# Varying an antibody Fv against a BON domain protein

The target is a BON domain-containing protein from Rhizobiaceae, and the sequence here may be just one domain of it. The antibody sits on a site made of a helix face, a neighbouring strand and loops rich in arginine and aspartate.

Target sequence: MLFPVLSNGVLTPDLGSTEATIACVLAYTYGLEECRIDVSVRDDHVLLSGTAPSCEAIEMAIGIAADLSPRRVVSDIEIVAPTAA

Starting Fv: VH: EVQLVQSGAEVKKPGESLKISCKGSGYSSTVGYAGWVRQMPGKGLEWMGDINLISGKTYYSEKFKVQVTISADKSISTAYLQWSSLKASDTAMYYCARDKDYSEINFAYWGQGTLVTVSS VL: DIVMTQTPLSLSVTPGQPASISCRSSQSLLDEDGKNLLHWYLQKPGQSPQLLIYEASNRDEGVPDRFSGSGSGTDFTLKISRVEAEDVGVYYCMQSYGSSETFGQGTKVEIK

Predicted starting complex, target first:
């Protein structure tokens, strides 16, 4: 997978840029490889939804989103055990 | 079972500092917001502010943001409410409240309250 | 801050009769997902508040089905189909739409 290329090496914050930034950081964070997390940035909050293998993964995702936005973070992430095979 | 246990009643003099606590247990997860609500004697409920227990980010009512400090220690699932200099008008019951496991902020769980009395 | 206005501020109800409490917000509480971020609480005498209804119309676990919530946008109603002695206390609405939560003034419900 090719990494996204950032203009001038700095992410530009706005509503769409914040959503993409959070999604990108989550996608490339070690420890979250088995997560499928969707990010929606809305008027007063950031919603995280999808699946994760553990509570620790959900907590990490919430921490990252909270660090990247002043908005409240709410989570609708379900815990789903990784598929064995 | 989810429980919020607050620190005991306090009797203080004006000008003293105070830090009260709210310890949570019984959650399937340690995530969520911990909020503080004041109820003055014979009065209604007033939201003071809250804190995200994972990130430490705080949100304050305009009325209270210069009067109190909200903090948390995630490692022991405990939120705090703190005054640097109490006034007699701070005499009230203080509740902590928590949302359910992260869907919306709805304050589903409440502590037993901490009565703070400030008098000479 | 979003201003929450409850009416009436006091109710005196004969046991077994219905009661209705109104809550009005200074701006819409309907979010982009179609959820009304308005919640109802009861504070019984000498007790902590307890959640009754979340997101305008959903009863919390263990809340009797005689309690119901309705409304959308700026106008919300809590109804008690048959008031019982254990329902006495002060009822509050609260909004969680913005970064700052706010409560209504409270409605005291008594048995006459």
């Amino acid at each position: 997978m090719l990494f996204p290329v950032l203009s001038n090496g700095v992410l530009t914050p706005d509503l769409g840029s914040t959503e993409a930034t959070i999604a990108c950081v989550l996608a490339y964070t070690y420890g979250l490889e088995e997560c499928r997390i969707d990010v929606s940035v809305r008027d007063d909050h950031v919603l995280l939804s999808g699946t994760a293998p553990s509570c620790e993964a959900i907590e990490m995702a919430i921490g990252i989103a909270a660090d990247l936005s002043p908005r409240r973070v709410v989570s609708d992430i379900e815990i789903v055990a990784p598929t064995a095979a | 079972e989810v429980q919020l246990v607050q620190s005991g009643a306090e009797v203080k003099k004006p000008g003293e500092s105070l830090k009260i606590s709210c310890k949570g247990s019984g959650y399937s997860s340690t995530v969520g917001y911990a909020g503080w609500v004041r109820q003055m004697p014979g009065k209604g409920l007033e939201w003071m502010g809250d804190i995200n227990l994972i990130s430490g980010k705080t949100y304050y009512s305009e009325k209270f943001k210069v009067q109190v400090t909200i903090s948390a220690d995630k490692s022991i699932s405990t939120a705090y409410l703190q005054w640097s200099s109490l006034k007699a008008s701070d005499t009230a019951m203080y509740y902590c409240a928590r949302d359910k496991d992260y869907s919306e902020i709805n304050f589903a769980y409440w502590g037993q309250g901490t009565l703070v009395t400030v008098s000479s | 801050d979003i201003v929450m206005t409850q009416t009436p501020l006091s109710l005196s109800v004969t046991p077994g009769q219905p009661a209705s409490i109104s809550c009005r917000s200074s701006q819409s509480l309907l979010d982009e997902d179609g959820k009304n971020l308005l919640h109802w609480y009861l504070q019984k005498p000498g007790q902590s508040p307890q959640l009754l209804i979340y997101e305008a119309s959903n009863r919390d676990e263990g809340v009797p089905d005689r309690f119901s919530g309705s409304g959308s946008g700026t106008d919300f109603t809590l109804k008690i189909s048959r008031v019982e002695a254990e329902d006495v206390g002060v009822y509050y609405c609260m909004q969680s739409y913005g970064s700052s939560e706010t409560f209504g003034q409270g409605t005291k419900v008594e048995i006459k």

Every structure and outcome here comes from computation, and none from measurement. Binder residues carry H: or L: for the heavy or light chain, and target residues have no prefix. Numbering runs sequentially along each chain as shown.

## The pocket around Arg72 and the CDR3 loops

Round 1 puts phenylalanine in place of both H:Tyr33 and H:Ile54. The tyrosine lies against Arg72 and hydrogen-bonds to the Val73 backbone, while the isoleucine rests on Glu59 and Ile62 in the helix. Under this variant, interaction with the target is predicted to be disfavoured, so the starting design stays. No reliable pose emerges, though losing the hydroxyl that reaches Val73 is one plausible cost.

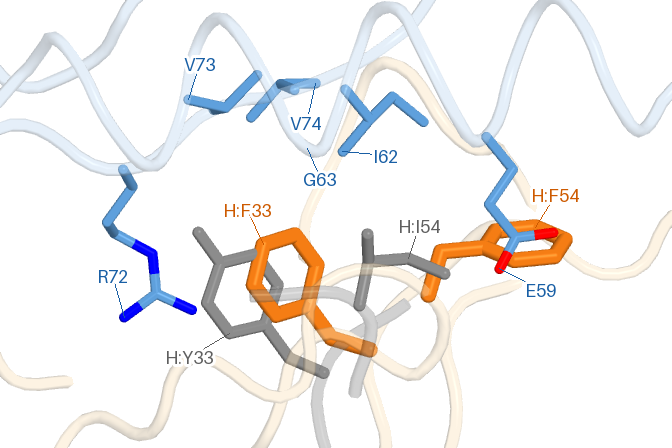
Phenylalanine in place of H:Tyr33 and H:Ile54, with old side chains gray, new ones orange, and target residues, including Glu59, Ile62, Arg72 and Val73, blue. Each close-up shows one of several predicted models, with close polar atoms joined by dashes; some don't hold up in repeat predictions, and the text doesn't count them.

Round 2 tries valine in place of L:Gly98, which grazes Asp44, and tyrosine in place of L:Glu101, which forms a salt bridge with Arg72. With this pair, predicted binding gets much better, and both swaps are carried forward. The tyrosine lies against Arg72 and hydrogen-bonds to it, while the valine finds no lasting partner. H:Ile105 and the L:Ser99 backbone lose their contacts with Arg72. Since H:Asp50 already offers that arginine a countercharge, a polar ring may serve it better than a second acid, although the two swaps are not separated here.

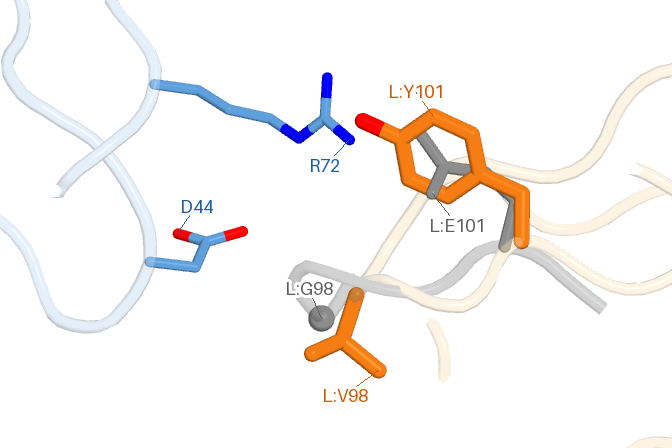
Tyrosine in place of L:Glu101 and valine in place of L:Gly98, with target Asp44 and Arg72.

Round 3 puts threonine in place of H:Asp99 and valine in place of H:Lys100, two CDR-H3 residues with no steady hold on the target. According to the prediction, the binder becomes better at holding the target, and this is now the best design so far. Neither new residue makes a steady contact either. Elsewhere, L:Glu32 gains a salt bridge to Arg42, and hydrogen bonds from H:Tyr59 to Pro70 and H:Ser103 to Ser75 disappear. The contacts do not readily explain the gain, which may come through loop shape.

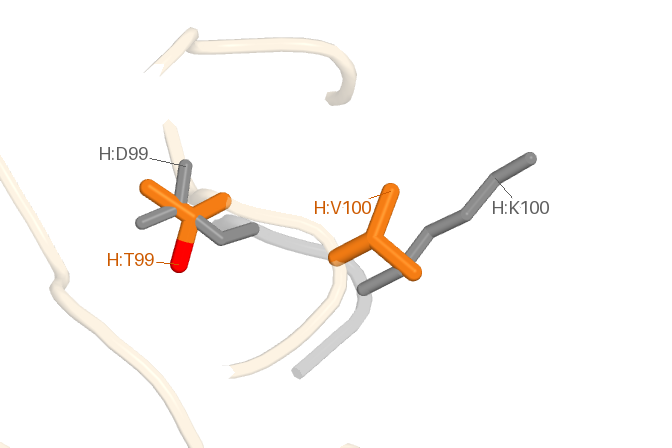
Threonine in place of H:Asp99 and valine in place of H:Lys100, with no target residue near enough to draw.

## The helix face and the adjoining loops

Round 4 brings tyrosine in place of H:Ile54, which sits on Glu59 and Ile62, and alanine in place of L:Val98, at the fringe of Asp44. Carrying these, the modelled complex appears less stable than the best design so far. The tyrosine meets Glu59, Met60 and Gly63 but leaves Ile62. The alanine brushes Arg72, and the L:Ser99 backbone bonds to that arginine again. A compact aliphatic side chain may fit against Ile62 better than a ring does.

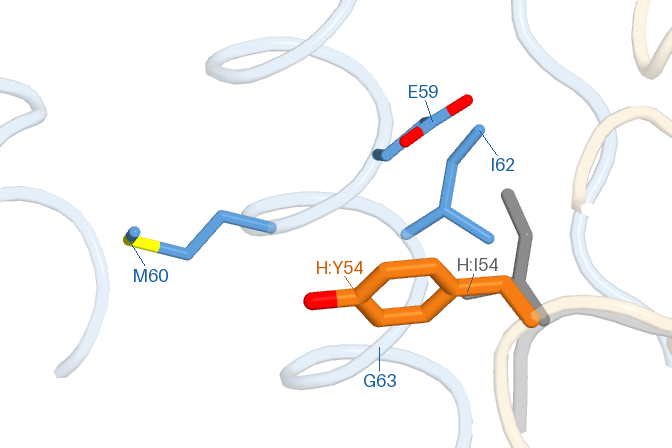
Tyrosine in place of H:Ile54, with target Glu59, Met60, Ile62 and Gly63.

Round 5 has histidine in place of H:Tyr33, the partner of Arg72 and Val73, and isoleucine in place of L:Ser99, whose backbone bonds to Asp44. Interaction is predicted to be strongly disfavoured. The complex cannot be placed with confidence, so it is only a guess that histidine falls short of Val73 or that isoleucine crowds CDR-L3.

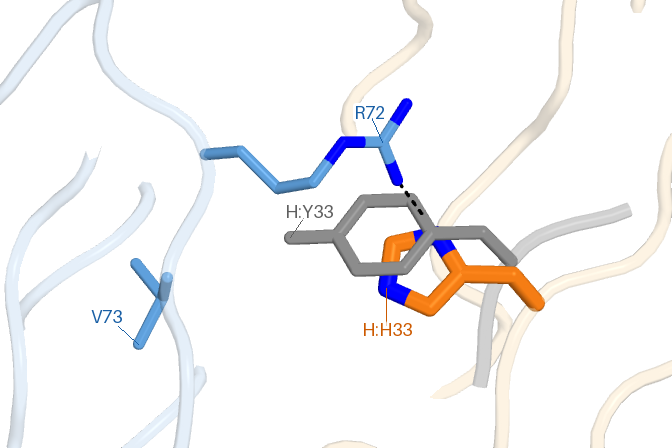
Histidine in place of H:Tyr33, with target Arg72 and Val73.

Round 6 puts serine in place of H:Lys57, which bonds to the backbone of Ala66 and Ser69, and lysine in place of L:Asp33, which pairs with Arg42. Here, computed binding gets worse. Serine only skims Ala66, while the new lysine lies on Leu47 and forms a salt bridge with Asp76. H:Ser103 regains its backbone bond to Ser75. These gains apparently do not repay the loss of the Arg42 pairing and of a long, positive side chain at the helix end.

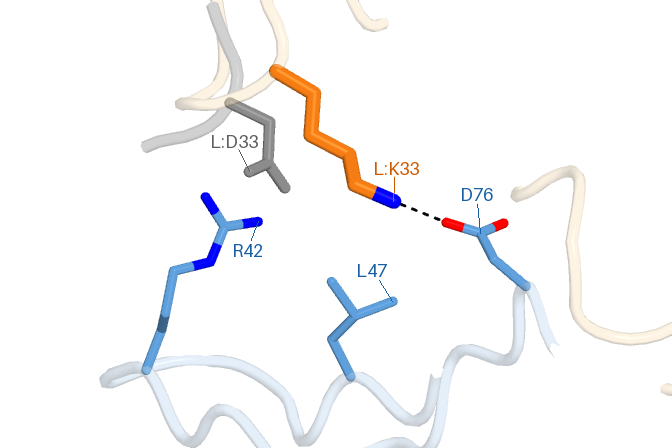
Lysine in place of L:Asp33, with target Arg42, Leu47 and Asp76.

## The strand edge and Arg72

Round 7 tries valine in place of H:Tyr33, which touches Arg72 and Val73, and phenylalanine in place of H:Tyr102, which leans on Ile62 and pairs backbone to backbone with Ser75. The prediction makes this binder much worse at holding the target. Phenylalanine keeps both contacts, but valine has no stable contact, even as H:Tyr59 adds bonds to the Pro70 and Arg72 backbone. The missing H:Tyr33 therefore looks the likelier cause.

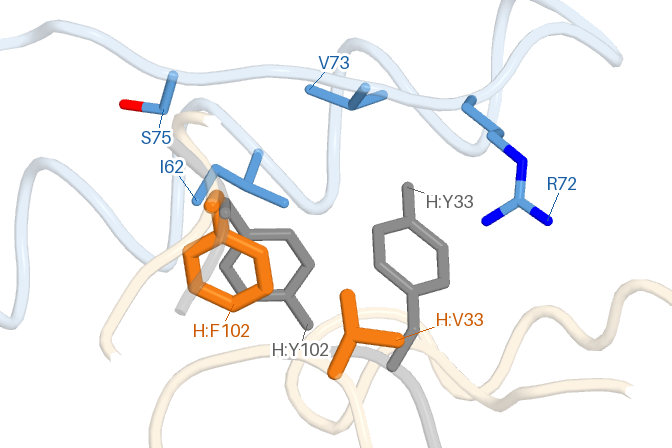
Valine in place of H:Tyr33 and phenylalanine in place of H:Tyr102, with target Ile62, Arg72, Val73 and Ser75.

Round 8 puts aspartate in place of H:Asn52, which lightly touches Ile62 and Ala66, and glutamate back in place of L:Tyr101, which flanks and bonds to Arg72. The modelled complex appears far less stable than the best design so far. Glutamate restores its salt bridge, aspartate stays at the edge of Ile62 and Ala66, and H:Ser103 bonds to Ser75. Losing the ring and setting a charge beside nonpolar residues may both cost something.

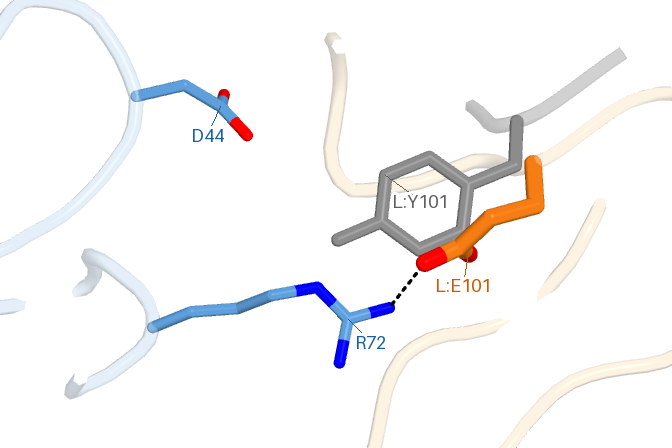
Glutamate in place of L:Tyr101, with target Asp44 and Arg72.

Round 9 combines alanine in place of H:Tyr33, the contact to Arg72 and Val73, with tyrosine in place of L:Ser99, whose backbone meets Asp44. Under this variant, interaction is expected to be heavily disfavoured. There is no trustworthy pose to inspect, but alanine can supply neither the ring nor the hydroxyl, and the added bulk in CDR-L3 may compound that.

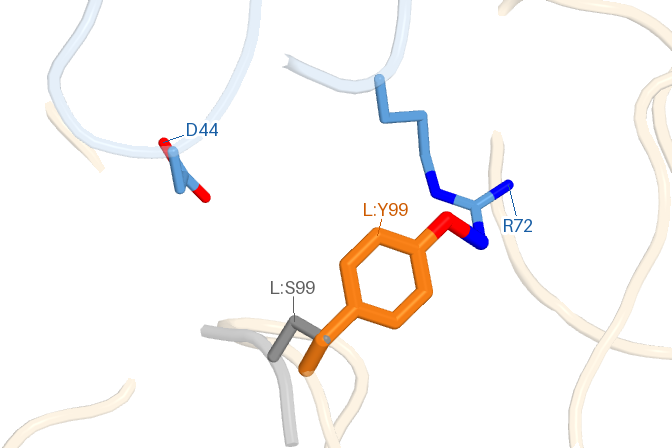
Tyrosine in place of L:Ser99, with target Asp44 and Arg72.

Round 10 has serine in place of H:Asp50, the salt-bridge partner of Arg72, and aspartate in place of H:Tyr59, which lies across Arg71 and Arg72 and bonds to the Arg71 backbone. When it comes to this pair, predicted binding gets much worse. The pose is uncertain, perhaps because two parts of the arginine's pocket go at once.

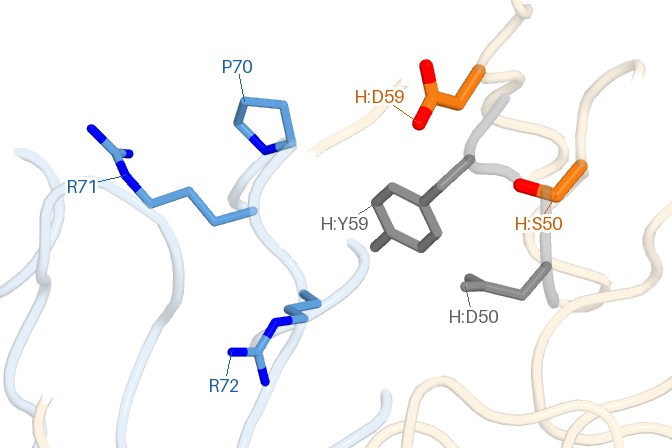
Serine in place of H:Asp50 and aspartate in place of H:Tyr59, with target Pro70, Arg71 and Arg72.

Round 11 puts glutamate in place of H:Asp50 and aspartate in place of L:Tyr101, respectively an acid and a ring that hold Arg72. According to the prediction, the binder is worse at holding the target. Both new acids form salt bridges with Arg72, and the L:Ser96 backbone adds a hydrogen bond to it. Extra charge pairing again seems a poor substitute for aromatic packing.

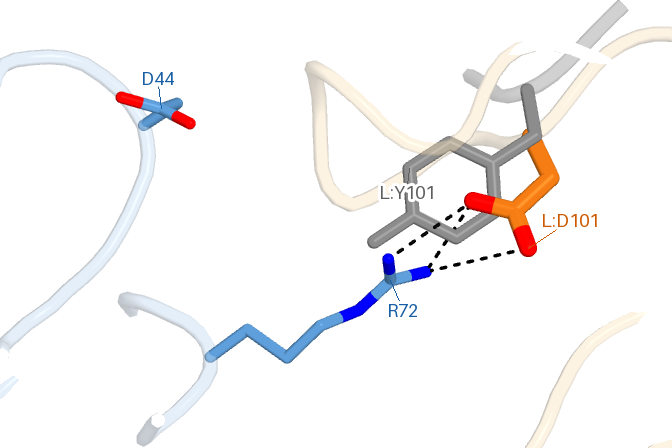
Aspartate in place of L:Tyr101, with target Asp44 and Arg72.

Round 12 tries aspartate in place of H:Tyr59, which covers Arg71 and Arg72, and glycine in place of L:Asp33, the partner of Arg42. With these swaps, the computed complex looks far less stable than the best design so far. The aspartate forms a salt bridge with Arg72 but abandons Arg71, the glycine holds nothing steadily, and H:Lys57 settles against Ala66. Giving up contacts with two other arginines probably outweighs another bridge to Arg72.

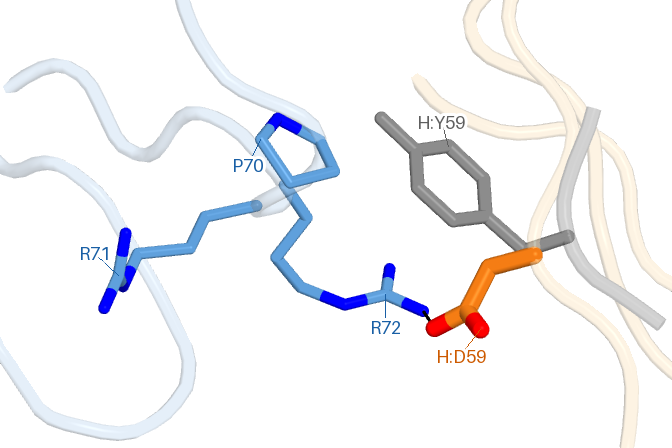
Aspartate in place of H:Tyr59, with target Pro70, Arg71 and Arg72.

## The heavy-chain loops across helix and strand

Round 13 puts histidine in place of H:Ile54, on Glu59 and Ile62, and asparagine in place of L:Tyr97, which hydrogen-bonds to Asp43. Interaction is predicted to be strongly disfavoured. Histidine bonds to Glu59 but loses Ile62, and asparagine only grazes Asp44. H:Tyr102 also engages Glu59 and H:Lys57 meets Pro70, while H:Tyr59 loses its bond to Arg71. The new contacts seem not to replace those with Ile62 and Asp43.

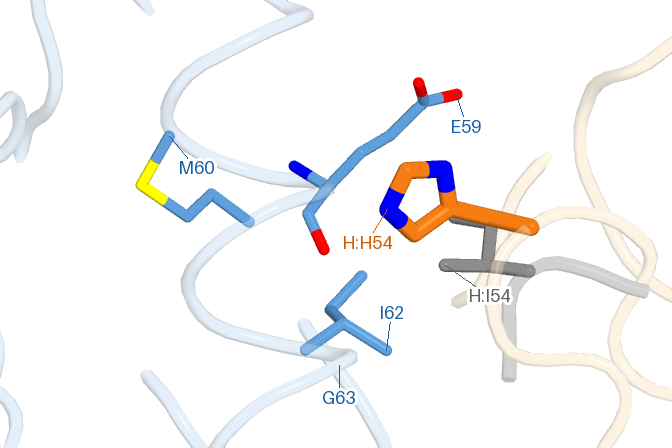
Histidine in place of H:Ile54, with target Glu59, Met60, Ile62 and Gly63.

Round 14 brings tryptophan in place of H:Lys57, which bonds to Ala66 and Ser69, and glutamine in place of H:Tyr102, which meets Ile62 and Ser75. For this combination, modelled binding gets much worse. Tryptophan merely brushes Ala66 and Asp67. Glutamine keeps the packing and the backbone bond, and H:Ser103 also bonds to Ser75. The lysine's hydrogen bonds are the visible loss, though the tyrosine ring may matter too.

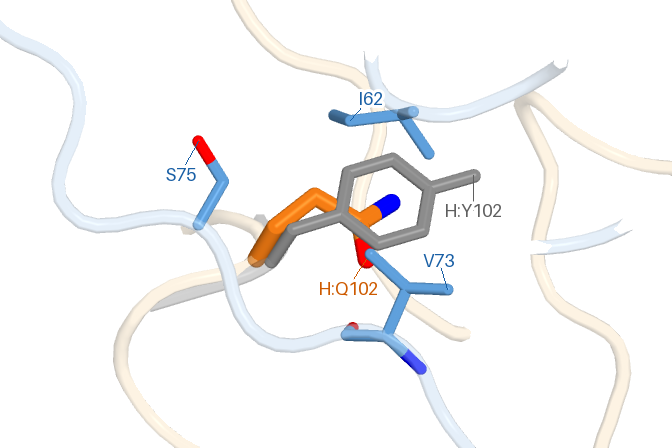
Glutamine in place of H:Tyr102, with target Ile62, Val73 and Ser75.

Round 15 has phenylalanine in place of H:Tyr33, on Arg72 and Val73, and arginine in place of H:Lys57, on Ala66 and Ser69. By the prediction, this binder is far worse at holding the target. Phenylalanine still lies on Arg72 but cannot bond to Val73, and arginine bonds to Ala66 without Ser69. The bond from H:Ser103 to Ser75 returns. Each conservative swap removes a bond to target backbone, suggesting that these positions need precise geometry.

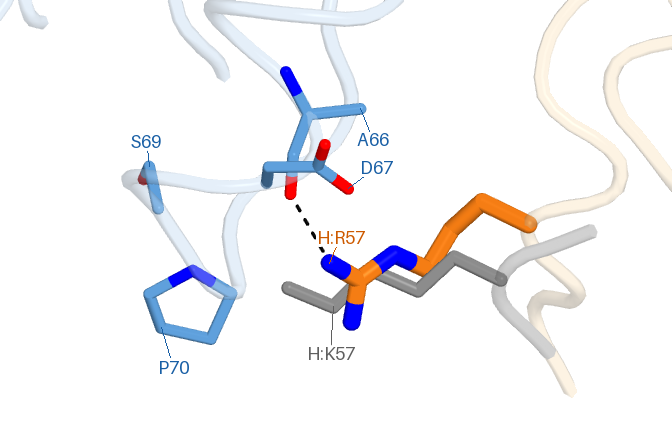
Arginine in place of H:Lys57, with target Ala66, Asp67, Ser69 and Pro70.

Round 16 puts glutamate in place of both H:Asp50, paired with Arg72, and H:Asn52, at the edge of Ile62 and Ala66. The predicted complex appears much less stable than the best design so far. No dependable arrangement emerges, and two longer acids so close together may crowd or repel each other.

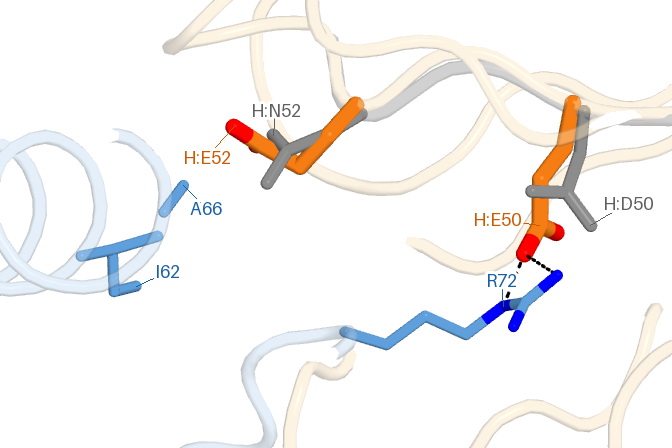
Glutamate in place of H:Asp50 and H:Asn52, with target Ile62, Ala66 and Arg72.

Round 17 tries leucine in place of H:Tyr102, on Ile62 and Ser75, and arginine in place of L:Ser99, whose backbone bonds to Asp44. Under this variant, interaction is computed to be heavily disfavoured. The pose is too uncertain to give contacts. A positive charge near Arg72 could be at fault, as could the lost ring.

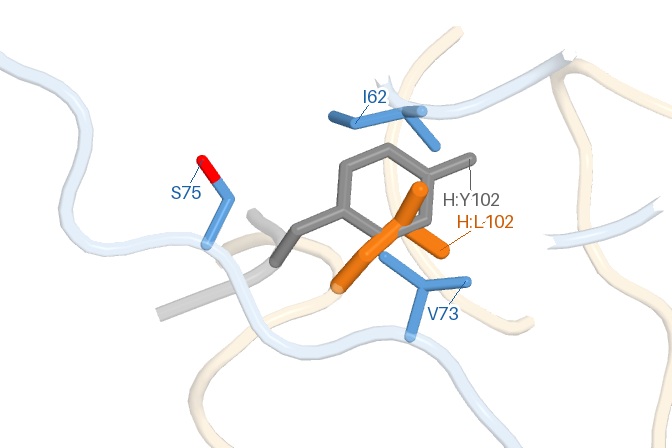
Leucine in place of H:Tyr102, laid onto the earlier design's pose, with target Ile62, Val73 and Ser75.

Round 18 puts leucine in place of H:Ile105, which rests on Val74, and glycine back in place of L:Val98, which skims Asp44. With this pair, predicted binding gets better, and both swaps are kept. Leucine reaches Arg72 as well as Val74, and glycine just touches Arg72. L:Glu32 trades its Arg42 salt bridge for a bond to the Asp43 backbone, and both it and L:Asp31 come close to the like-charged Asp44. Leucine's different branching may fill the pocket better, though glycine could also relax CDR-L3.

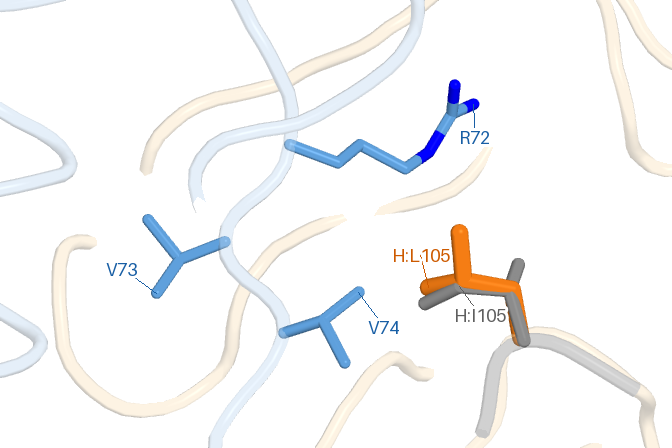
Leucine in place of H:Ile105, with target Arg72, Val73 and Val74.

## The interface as a whole

The round 18 design is the best overall, and is predicted to bind far better than the start. It differs from the start at H:Thr99, H:Val100, H:Leu105 and L:Tyr101, and its interface is modelled with confidence.

Final Fv: VH: EVQLVQSGAEVKKPGESLKISCKGSGYSSTVGYAGWVRQMPGKGLEWMGDINLISGKTYYSEKFKVQVTISADKSISTAYLQWSSLKASDTAMYYCARTVDYSELNFAYWGQGTLVTVSS VL: DIVMTQTPLSLSVTPGQPASISCRSSQSLLDEDGKNLLHWYLQKPGQSPQLLIYEASNRDEGVPDRFSGSGSGTDFTLKISRVEAEDVGVYYCMQSYGSSYTFGQGTKVEIK

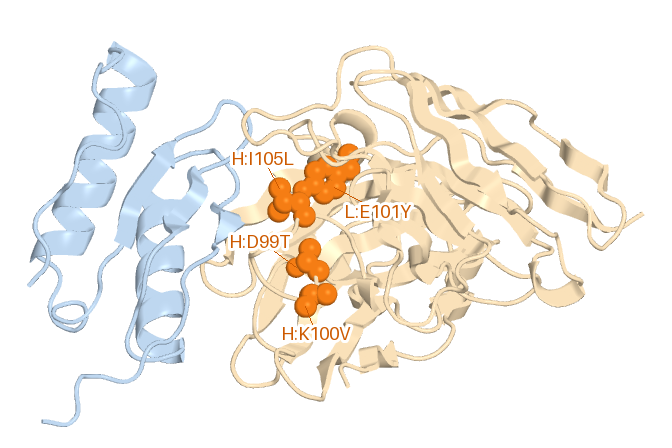
The whole final complex, with the target pale blue, the binder pale orange and side chains that differ from the start as orange spheres.

The predictions favour enclosing Arg72 with one short acid, H:Asp50, the tyrosines H:Tyr33, H:Tyr59 and L:Tyr101, and the aliphatic H:Leu105, which also covers Val74. Around that pocket they favour hydrogen bonds to target backbone: H:Tyr33 to Val73, H:Tyr59 to Pro70 and Arg71, H:Lys57 to Ala66 and Ser69, and the H:Tyr102 main chain to Ser75. Ile62 is best served by nonpolar cover from H:Ile54 and H:Tyr102, and Arg42 by an acid at L:Asp33.

Because the swaps come in pairs, each single-position preference is an inference. With that caution, the predictions argue against trading the pocket's tyrosines for acids, replacing H:Tyr33 or H:Lys57 even with close relatives, and putting a ring at H:Ile54, an acid at H:Asn52 or a bulky side chain at L:Ser99.